User: A binder has to displace water from its site and make up for it with well-matched contacts. How does a nanobody do that on a surface that mixes hydrophobic, polar and charged side chains? The target is a rhodanese-like domain-containing protein from Marivirga.

Target: MPNYKNLTIQEFDQGIKENPEAIILDVRTPSEFASGHLEHAVNAPNISEAISSLDPEKEYFVHCRVGGRSAVTAQYLSMKGFKNINNLNDSIDNTSLKLHKSSVKVA

Starting nanobody: QVQLVESGGGLVRTGGSLRLSCAASGSTFSSYMFKWYRQAPGLQREWIATILSPLLISYASSVEGRFTGSRENEETVYLYLNNLEPEDTAVYYCEVFVFSTRESYWGQGTQVTVSS

Predicted structure:
């Protein structure tokens, strides 16, 4: 049976802070990611194409905008034998962590 | 302590291609995540790509479709720059993030100059 955890934003943010090996998967679109994402997050809108290159023993924190897309991803990873999957069941907009943006400013 | 060496920059004509490389070295038993950035004159540093694994690579919208990242092994990544335009002229930087320490290391950058 798939086994992943659904986290509140407080649990999600705290889990990332406490685990130096945490891998953050942002399964939103590339557009959404570019407009602001968690520091050190990796955009993974199509996880099935990348899964063979991922270590199933690592701890993963998965989010989208509000938790729907990321729950699907978390279930998929759990079914593929990934042992430590955490889904954000909340809006990423509520994060207390720093957001990183891809932007260019004129000096 | 991790050290980075970027290379592969140079002068190319509009429409040309380059391959940048980034090699990390040092005593560590941790996994690495690599990122590419660039900084054009008078602008802030712009994120371009993140490389977690050979198959999990993400791109900024400004370069998607023209630039391709790759990861050859635990310590080495590339950035293939295709269809270059003068606006791609910048110093290109590699960052390595070391998961076990949560520290980032940066290279000194490699200059890419695209002439018309």
């Amino acid at each position: 049976m798939p086994n992943y955890k659904n986290l509140t934003i407080q649990e999600f943010d705290q889990g990332i802070k406490e685990n130096p090996e945490a891998i953050i998967l942002d399964v939103r679109t590339p557009s959404e990611f570019a407009s602001g994402h968690l520091e050190h997050a990796v955009n993974a809108p199509n996880i099935s194409e990348a899964i063979s290159s991922l270590d199933p023993e690592k701890e993963y924190f998965v989010h989208c905008r509000v938790g729907g897309r990321s729950a699907v991803t978390a279930q998929y990873l759990s079914m593929k034998g990934f042992k430590n999957i955490n889904n954000l069941n909340d809006s990423i907009d509520n994060t207390s962590l720093k957001l990183h943006k891809s932007s260019v400013k004129v000096a | 302590q991790v050290q980075l060496v970027e290379s592969g920059g140079g002068l190319v004509r509009t429409g040309g291609s380059l391959r940048l490389s980034c090699a990390a070295s040092g005593s560590t038993f941790s996994s690495y995540m690599f990122k590419w950035y660039r900084q054009a004159p008078g602008l802030q540093r712009e994120w371009i790509a993140t490389i977690l694994s050979p198959l999990l690579i993400s791109y900024a919208s400004s370069v998607e479709g023209r630039f391709t990242g790759s990861r050859e092994n635990e310590e080495t990544v590339y950035l293939y720059l295709n269809n270059l335009e003068p606006e791609d002229t910048a110093v290109y930087y590699c960052e390595v993030f070391v998961f076990s320490t949560r520290e980032s290391y940066w290279g000194q950058g490699t200059q890419v100059t695209v002439s018309s």

Model: Each trial makes one substitution in the incumbent, the best design so far, beginning with a nanobody that has no reliable placement on the target. All verdicts on binding are computed from structures that are themselves predicted, so nothing is measured. Numbering is sequential along each chain, not by an antibody scheme.

User: What does L52F do in CDR2?

Model: Predicted affinity rises sharply. The nanobody now takes a defined position, with F52 against target V42. The larger aromatic side chain plausibly fills a hydrophobic patch better than leucine. This becomes the incumbent.

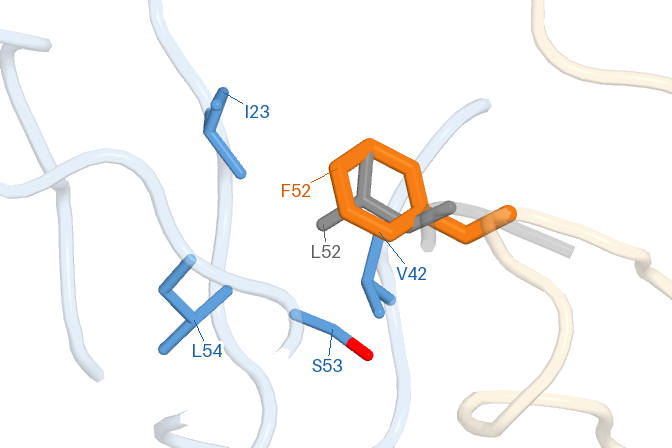
L52F is shown with the old side chain gray, the new one orange, and target I23, V42, S53 and L54 blue. Only one of the repeated predictions is pictured each time, with dashes for its possible hydrogen bonds; a bond that most other predictions lack is treated as absent in the text.

User: And F29S in CDR1?

Model: Predicted binding is essentially unchanged. Neither side chain keeps a consistent contact with the target, which may be why the ring is dispensable. The incumbent retains F29.

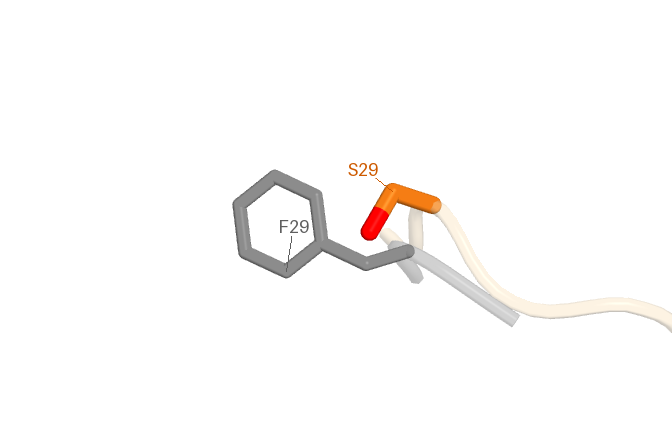
F29S is shown with no target residue near enough to draw.

User: What about adding a hydroxyl with F52Y?

Model: It is computed to be neutral. Tyrosine rests on target V42 as phenylalanine does, and binder F99 gains contact with target I23. The shared ring seems to be what counts, and F52 stays.

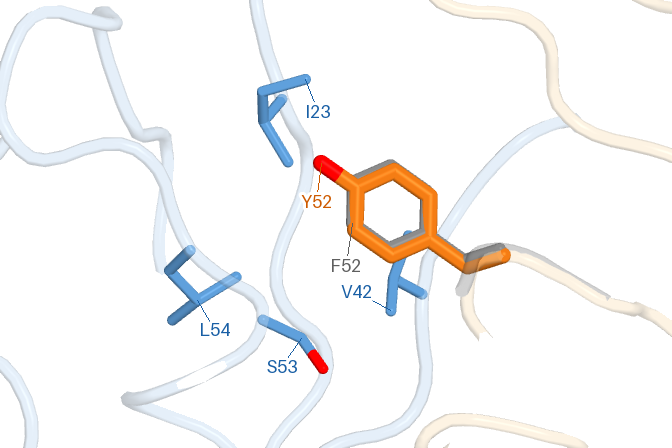
F52Y is shown beside target I23, V42, S53 and L54.

User: How does F97A in CDR3 fare?

Model: It is expected to hurt. Alanine still meets target H40, but probably covers less of the histidine than a ring can. Binder R102 gains contact with target H40 and a hydrogen bond to the target's N19 backbone, without making up the loss. F97 stays.

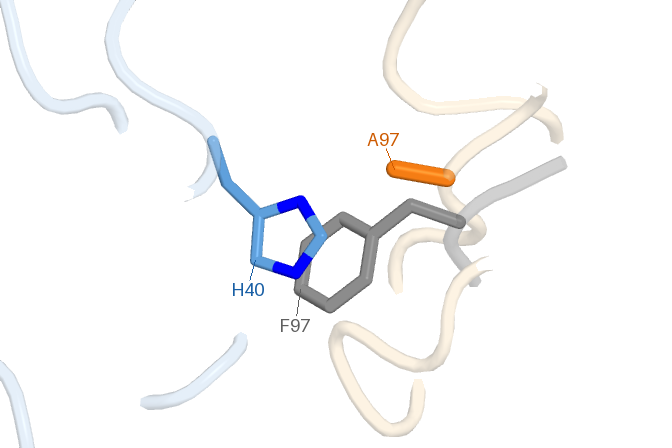
F97A is shown beside target H40.

User: What happens with S100V, in the same loop?

Model: Predicted affinity holds about level. Serine only grazes target P20 and E21, whereas valine sits against E21. A charged neighbor may offer a hydrophobic group little, and the substitution is dropped.

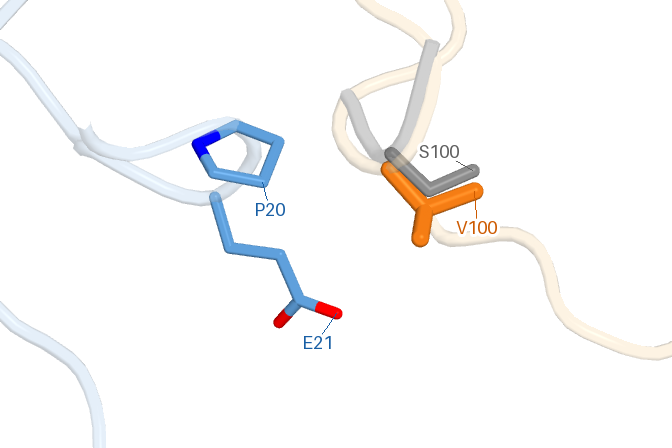
S100V is shown near target P20 and E21.

User: And its neighbor, F99Y?

Model: Predicted binding is improved, and Y99 is carried forward. Phenylalanine only brushes target P20 through I23, while tyrosine settles against A22 and I23. No hydrogen bond appears for the hydroxyl, so better seating on these nonpolar residues is the likelier explanation.

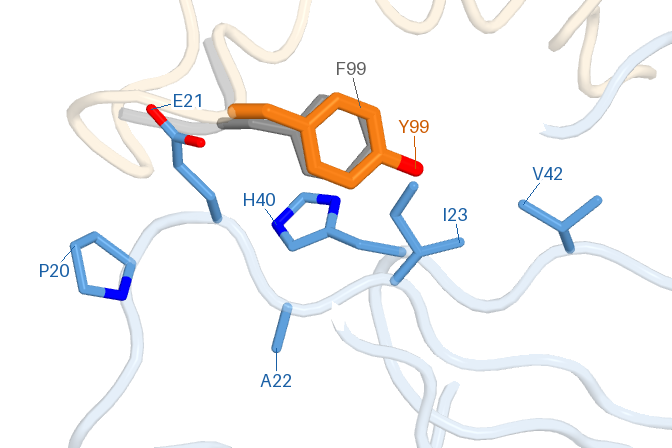
F99Y is shown with target P20, E21, A22, I23, H40 and V42.

User: What does M33L do in CDR1?

Model: It is computed to be favorable and joins the incumbent. Both side chains lie against target H40. Elsewhere, binder F52 gains contact with target L54 and binder E46 with target S103, while binder K35 loses its packing against H40. The branched, less flexible leucine may seat the surrounding interface better.

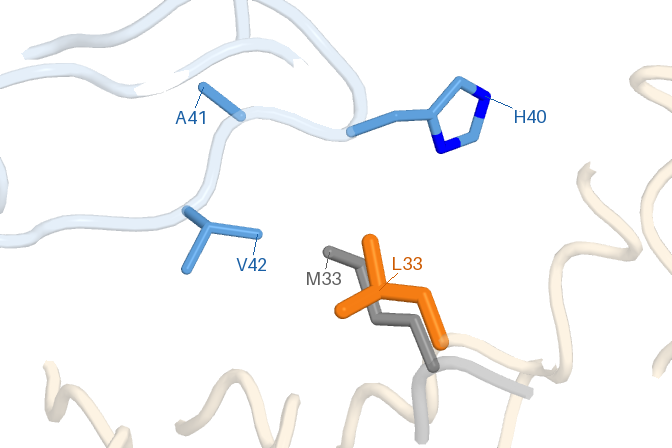
M33L is shown beside target H40, A41 and V42.

User: What if L55R puts a charge in CDR2?

Model: Predicted binding stays about the same, so L55 remains. Both residues merely skim target E49, S52 and S53. Arginine could in principle pair with the glutamate, but no salt bridge appears.

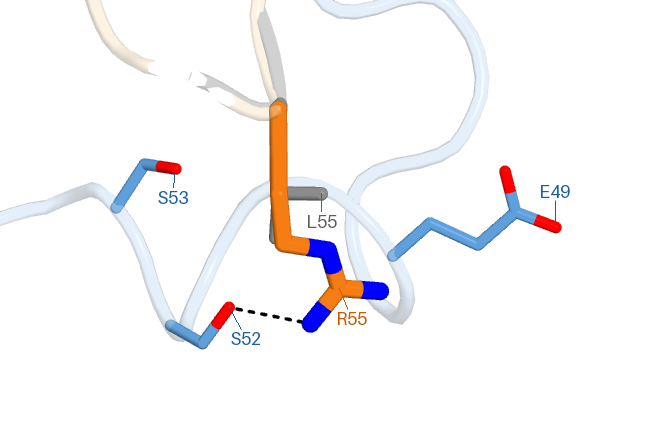
L55R is shown near target E49, S52 and S53.

User: How about S58P?

Model: Predicted affinity falls steeply. Serine lies against target F33, whereas the proline variant cannot be placed reliably. Proline restricts the backbone and removes an amide hydrogen, so it may distort this end of CDR2. S58 is kept.

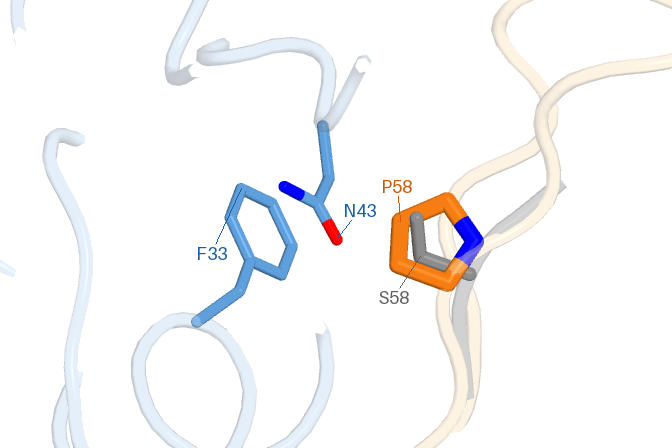
S58P is laid onto the earlier design's pose, beside target F33 and N43.

User: What comes of S31L in CDR1?

Model: It is expected to make little difference. A glancing contact with target K58 gives way to one with target I23, and binder W47 picks up target H100. The position seems too peripheral to bury a leucine, and S31 stays.

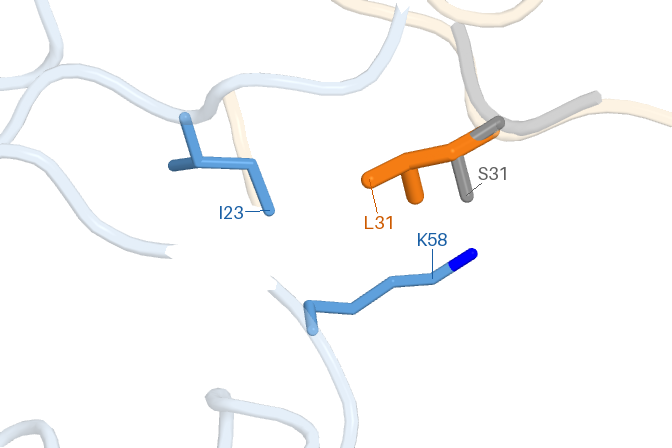
S31L is shown near target I23 and K58.

User: What if F52L restores the original residue in the incumbent?

Model: That is predicted to diminish binding greatly. Phenylalanine now spans target I23, V42 and L54, while leucine reaches only V42. Binder Y37 also loses its hydrogen bond and packing with target H100, and binder E46 its packing with target S103. New contacts elsewhere do not compensate, suggesting that the ring anchors the interface. F52 stays.

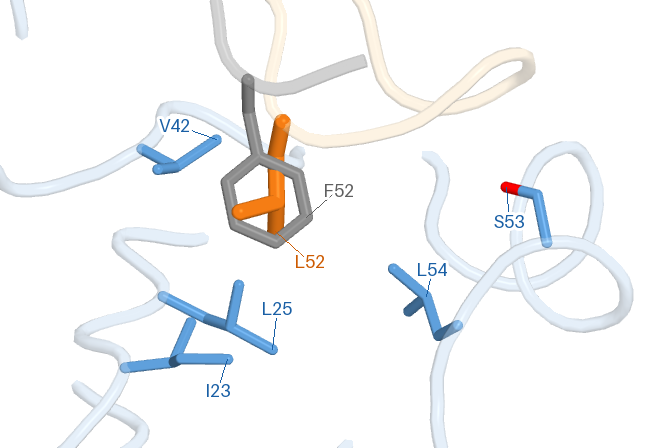
F52L is shown with target I23, L25, V42, S53 and L54.

User: And S104H in CDR3?

Model: It is computed to be strongly unfavorable. Serine hardly reaches target H40, whereas histidine presses against it and forms a hydrogen bond. However, binder Y99 loses target A22, and binder L56 shifts from target S53 to L54. The added bulk may displace the loops, though the contacts do not clearly explain so large a loss. S104 remains.

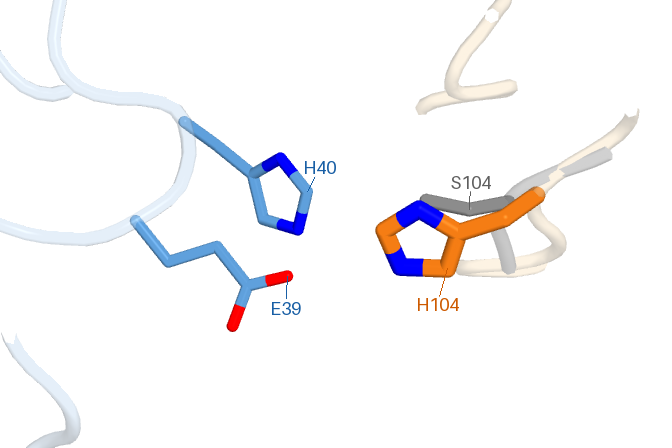
S104H is shown beside target E39 and H40.

User: What does L56D do in CDR2?

Model: Predicted binding is severely reduced. Leucine nestles among target V42, A50 and S53, but with aspartate no dependable complex emerges. Stripping water from a carboxylate in this largely nonpolar spot is probably too costly. L56 is retained.

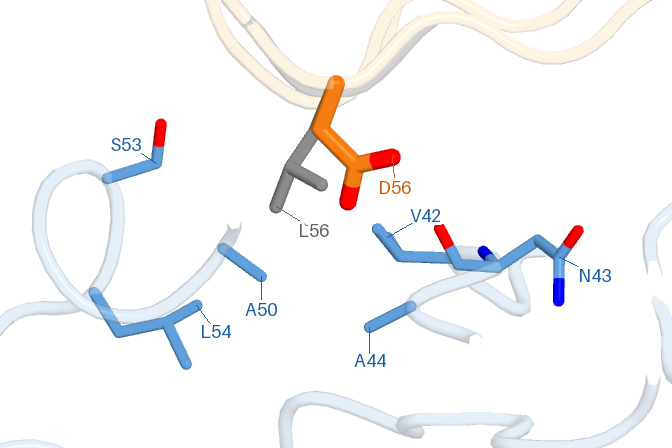
L56D is laid onto the earlier design's pose, with target V42, N43, A44, A50, S53 and L54.

User: How does L33V compare with the incumbent?

Model: Predicted affinity falls a long way, and L33 stays. Valine loses leucine's contact with target H40, apparently lacking the reach of leucine or methionine. Binder F52 also leaves target L54, and binder Y37 loses its hydrogen bond to target H100. A new one from binder Y99 to the target's H40 backbone is not enough.

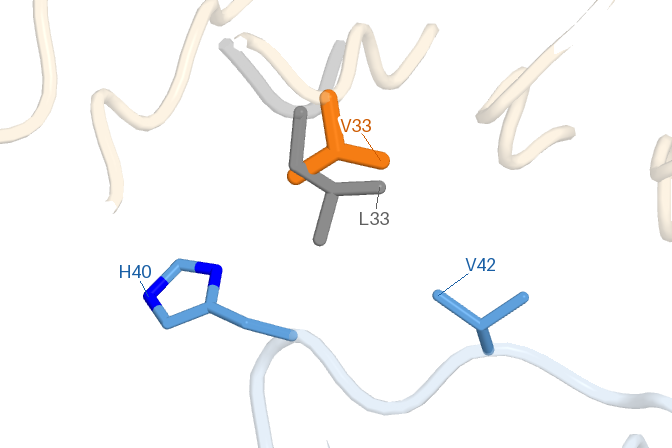
L33V is shown beside target H40 and V42.

User: What about S53V in the binder's CDR2?

Model: It is predicted to diminish binding. The binder's serine hydrogen-bonds to target S53, which valine can only lean against. The hydrogen bond from binder Y37 to target H100 also disappears, as does the contact of binder F52 with target L54. A polar partner seems preferred here, so serine stays.

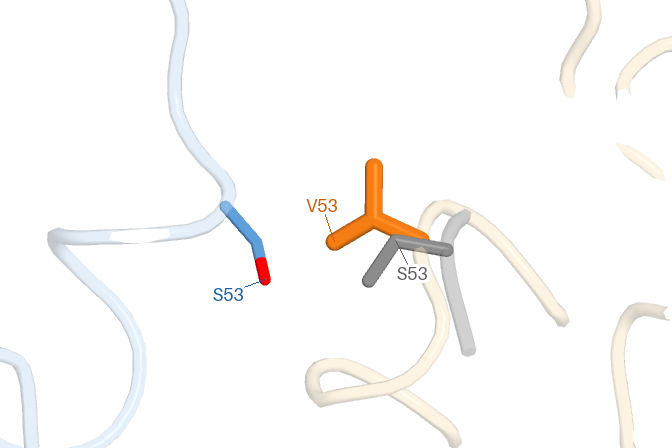
Binder S53V is shown beside target S53.

User: And S100H in CDR3?

Model: Predicted binding is effectively unchanged. Histidine, like serine, only brushes target P20 and E21. Together with the valine trial, this suggests a tolerant edge position. The incumbent stands.

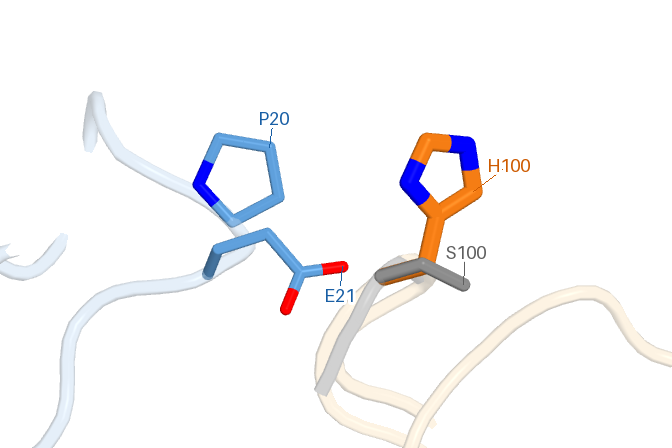
S100H is shown near target P20 and E21.

User: What does L56T do?

Model: It is expected to hurt badly and is not kept. Leucine's close fit with target V42, A50 and S53 fades to light touches there and at N43. Binder F52 loses target I23, and binder Y37 its hydrogen bond to target H100. Since threonine is uncharged, the position seems to need hydrophobic bulk as well as neutrality.

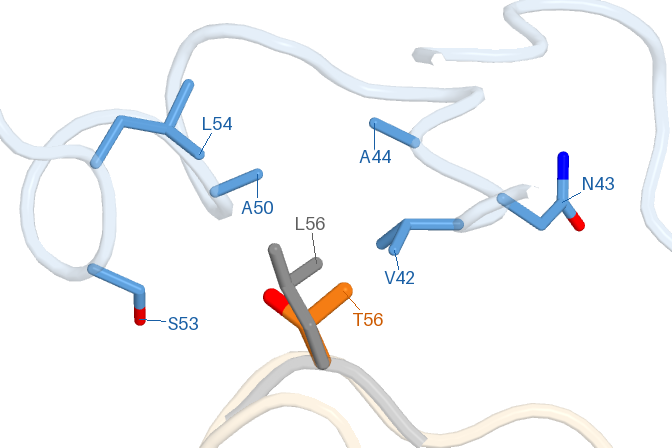
L56T is shown with target V42, N43, A44, A50, S53 and L54.

User: Which design is best overall?

Model: The one carrying L52F, F99Y and M33L. Its predicted binding is greatly improved over the start, and its interface is modelled with confidence.

Final nanobody: QVQLVESGGGLVRTGGSLRLSCAASGSTFSSYLFKWYRQAPGLQREWIATIFSPLLISYASSVEGRFTGSRENEETVYLYLNNLEPEDTAVYYCEVFVYSTRESYWGQGTQVTVSS

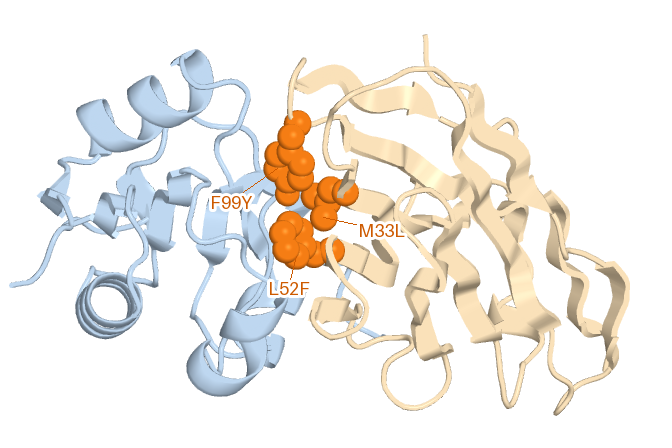
The final complex is shown with the target pale blue, the binder pale orange, and side chains that differ from the start as orange spheres.

User: So what does this target want from a binder?

Model: The predictions favor a hydrophobic center around target V42, with an aromatic ring at binder position 52 and leucine at 56. They also favor leucine at 33 and phenylalanine at 97 against target H40, tyrosine at 99 against target A22 and I23, and a hydrogen-bonding serine at 53. The framework adds contacts that no substitution tests directly: Y37 with target H100, E46 with target S103, and W47 with target F33, A34 and H37.

Binder positions 29, 31, 55 and 100 tolerate the substitutions tried, without clear gain. The predictions disfavor smaller side chains at 33, 52 and 97, small polar or acidic ones at 56, valine at 53, proline at 58, and histidine in place of the small serine at 104, even though it adds a hydrogen bond.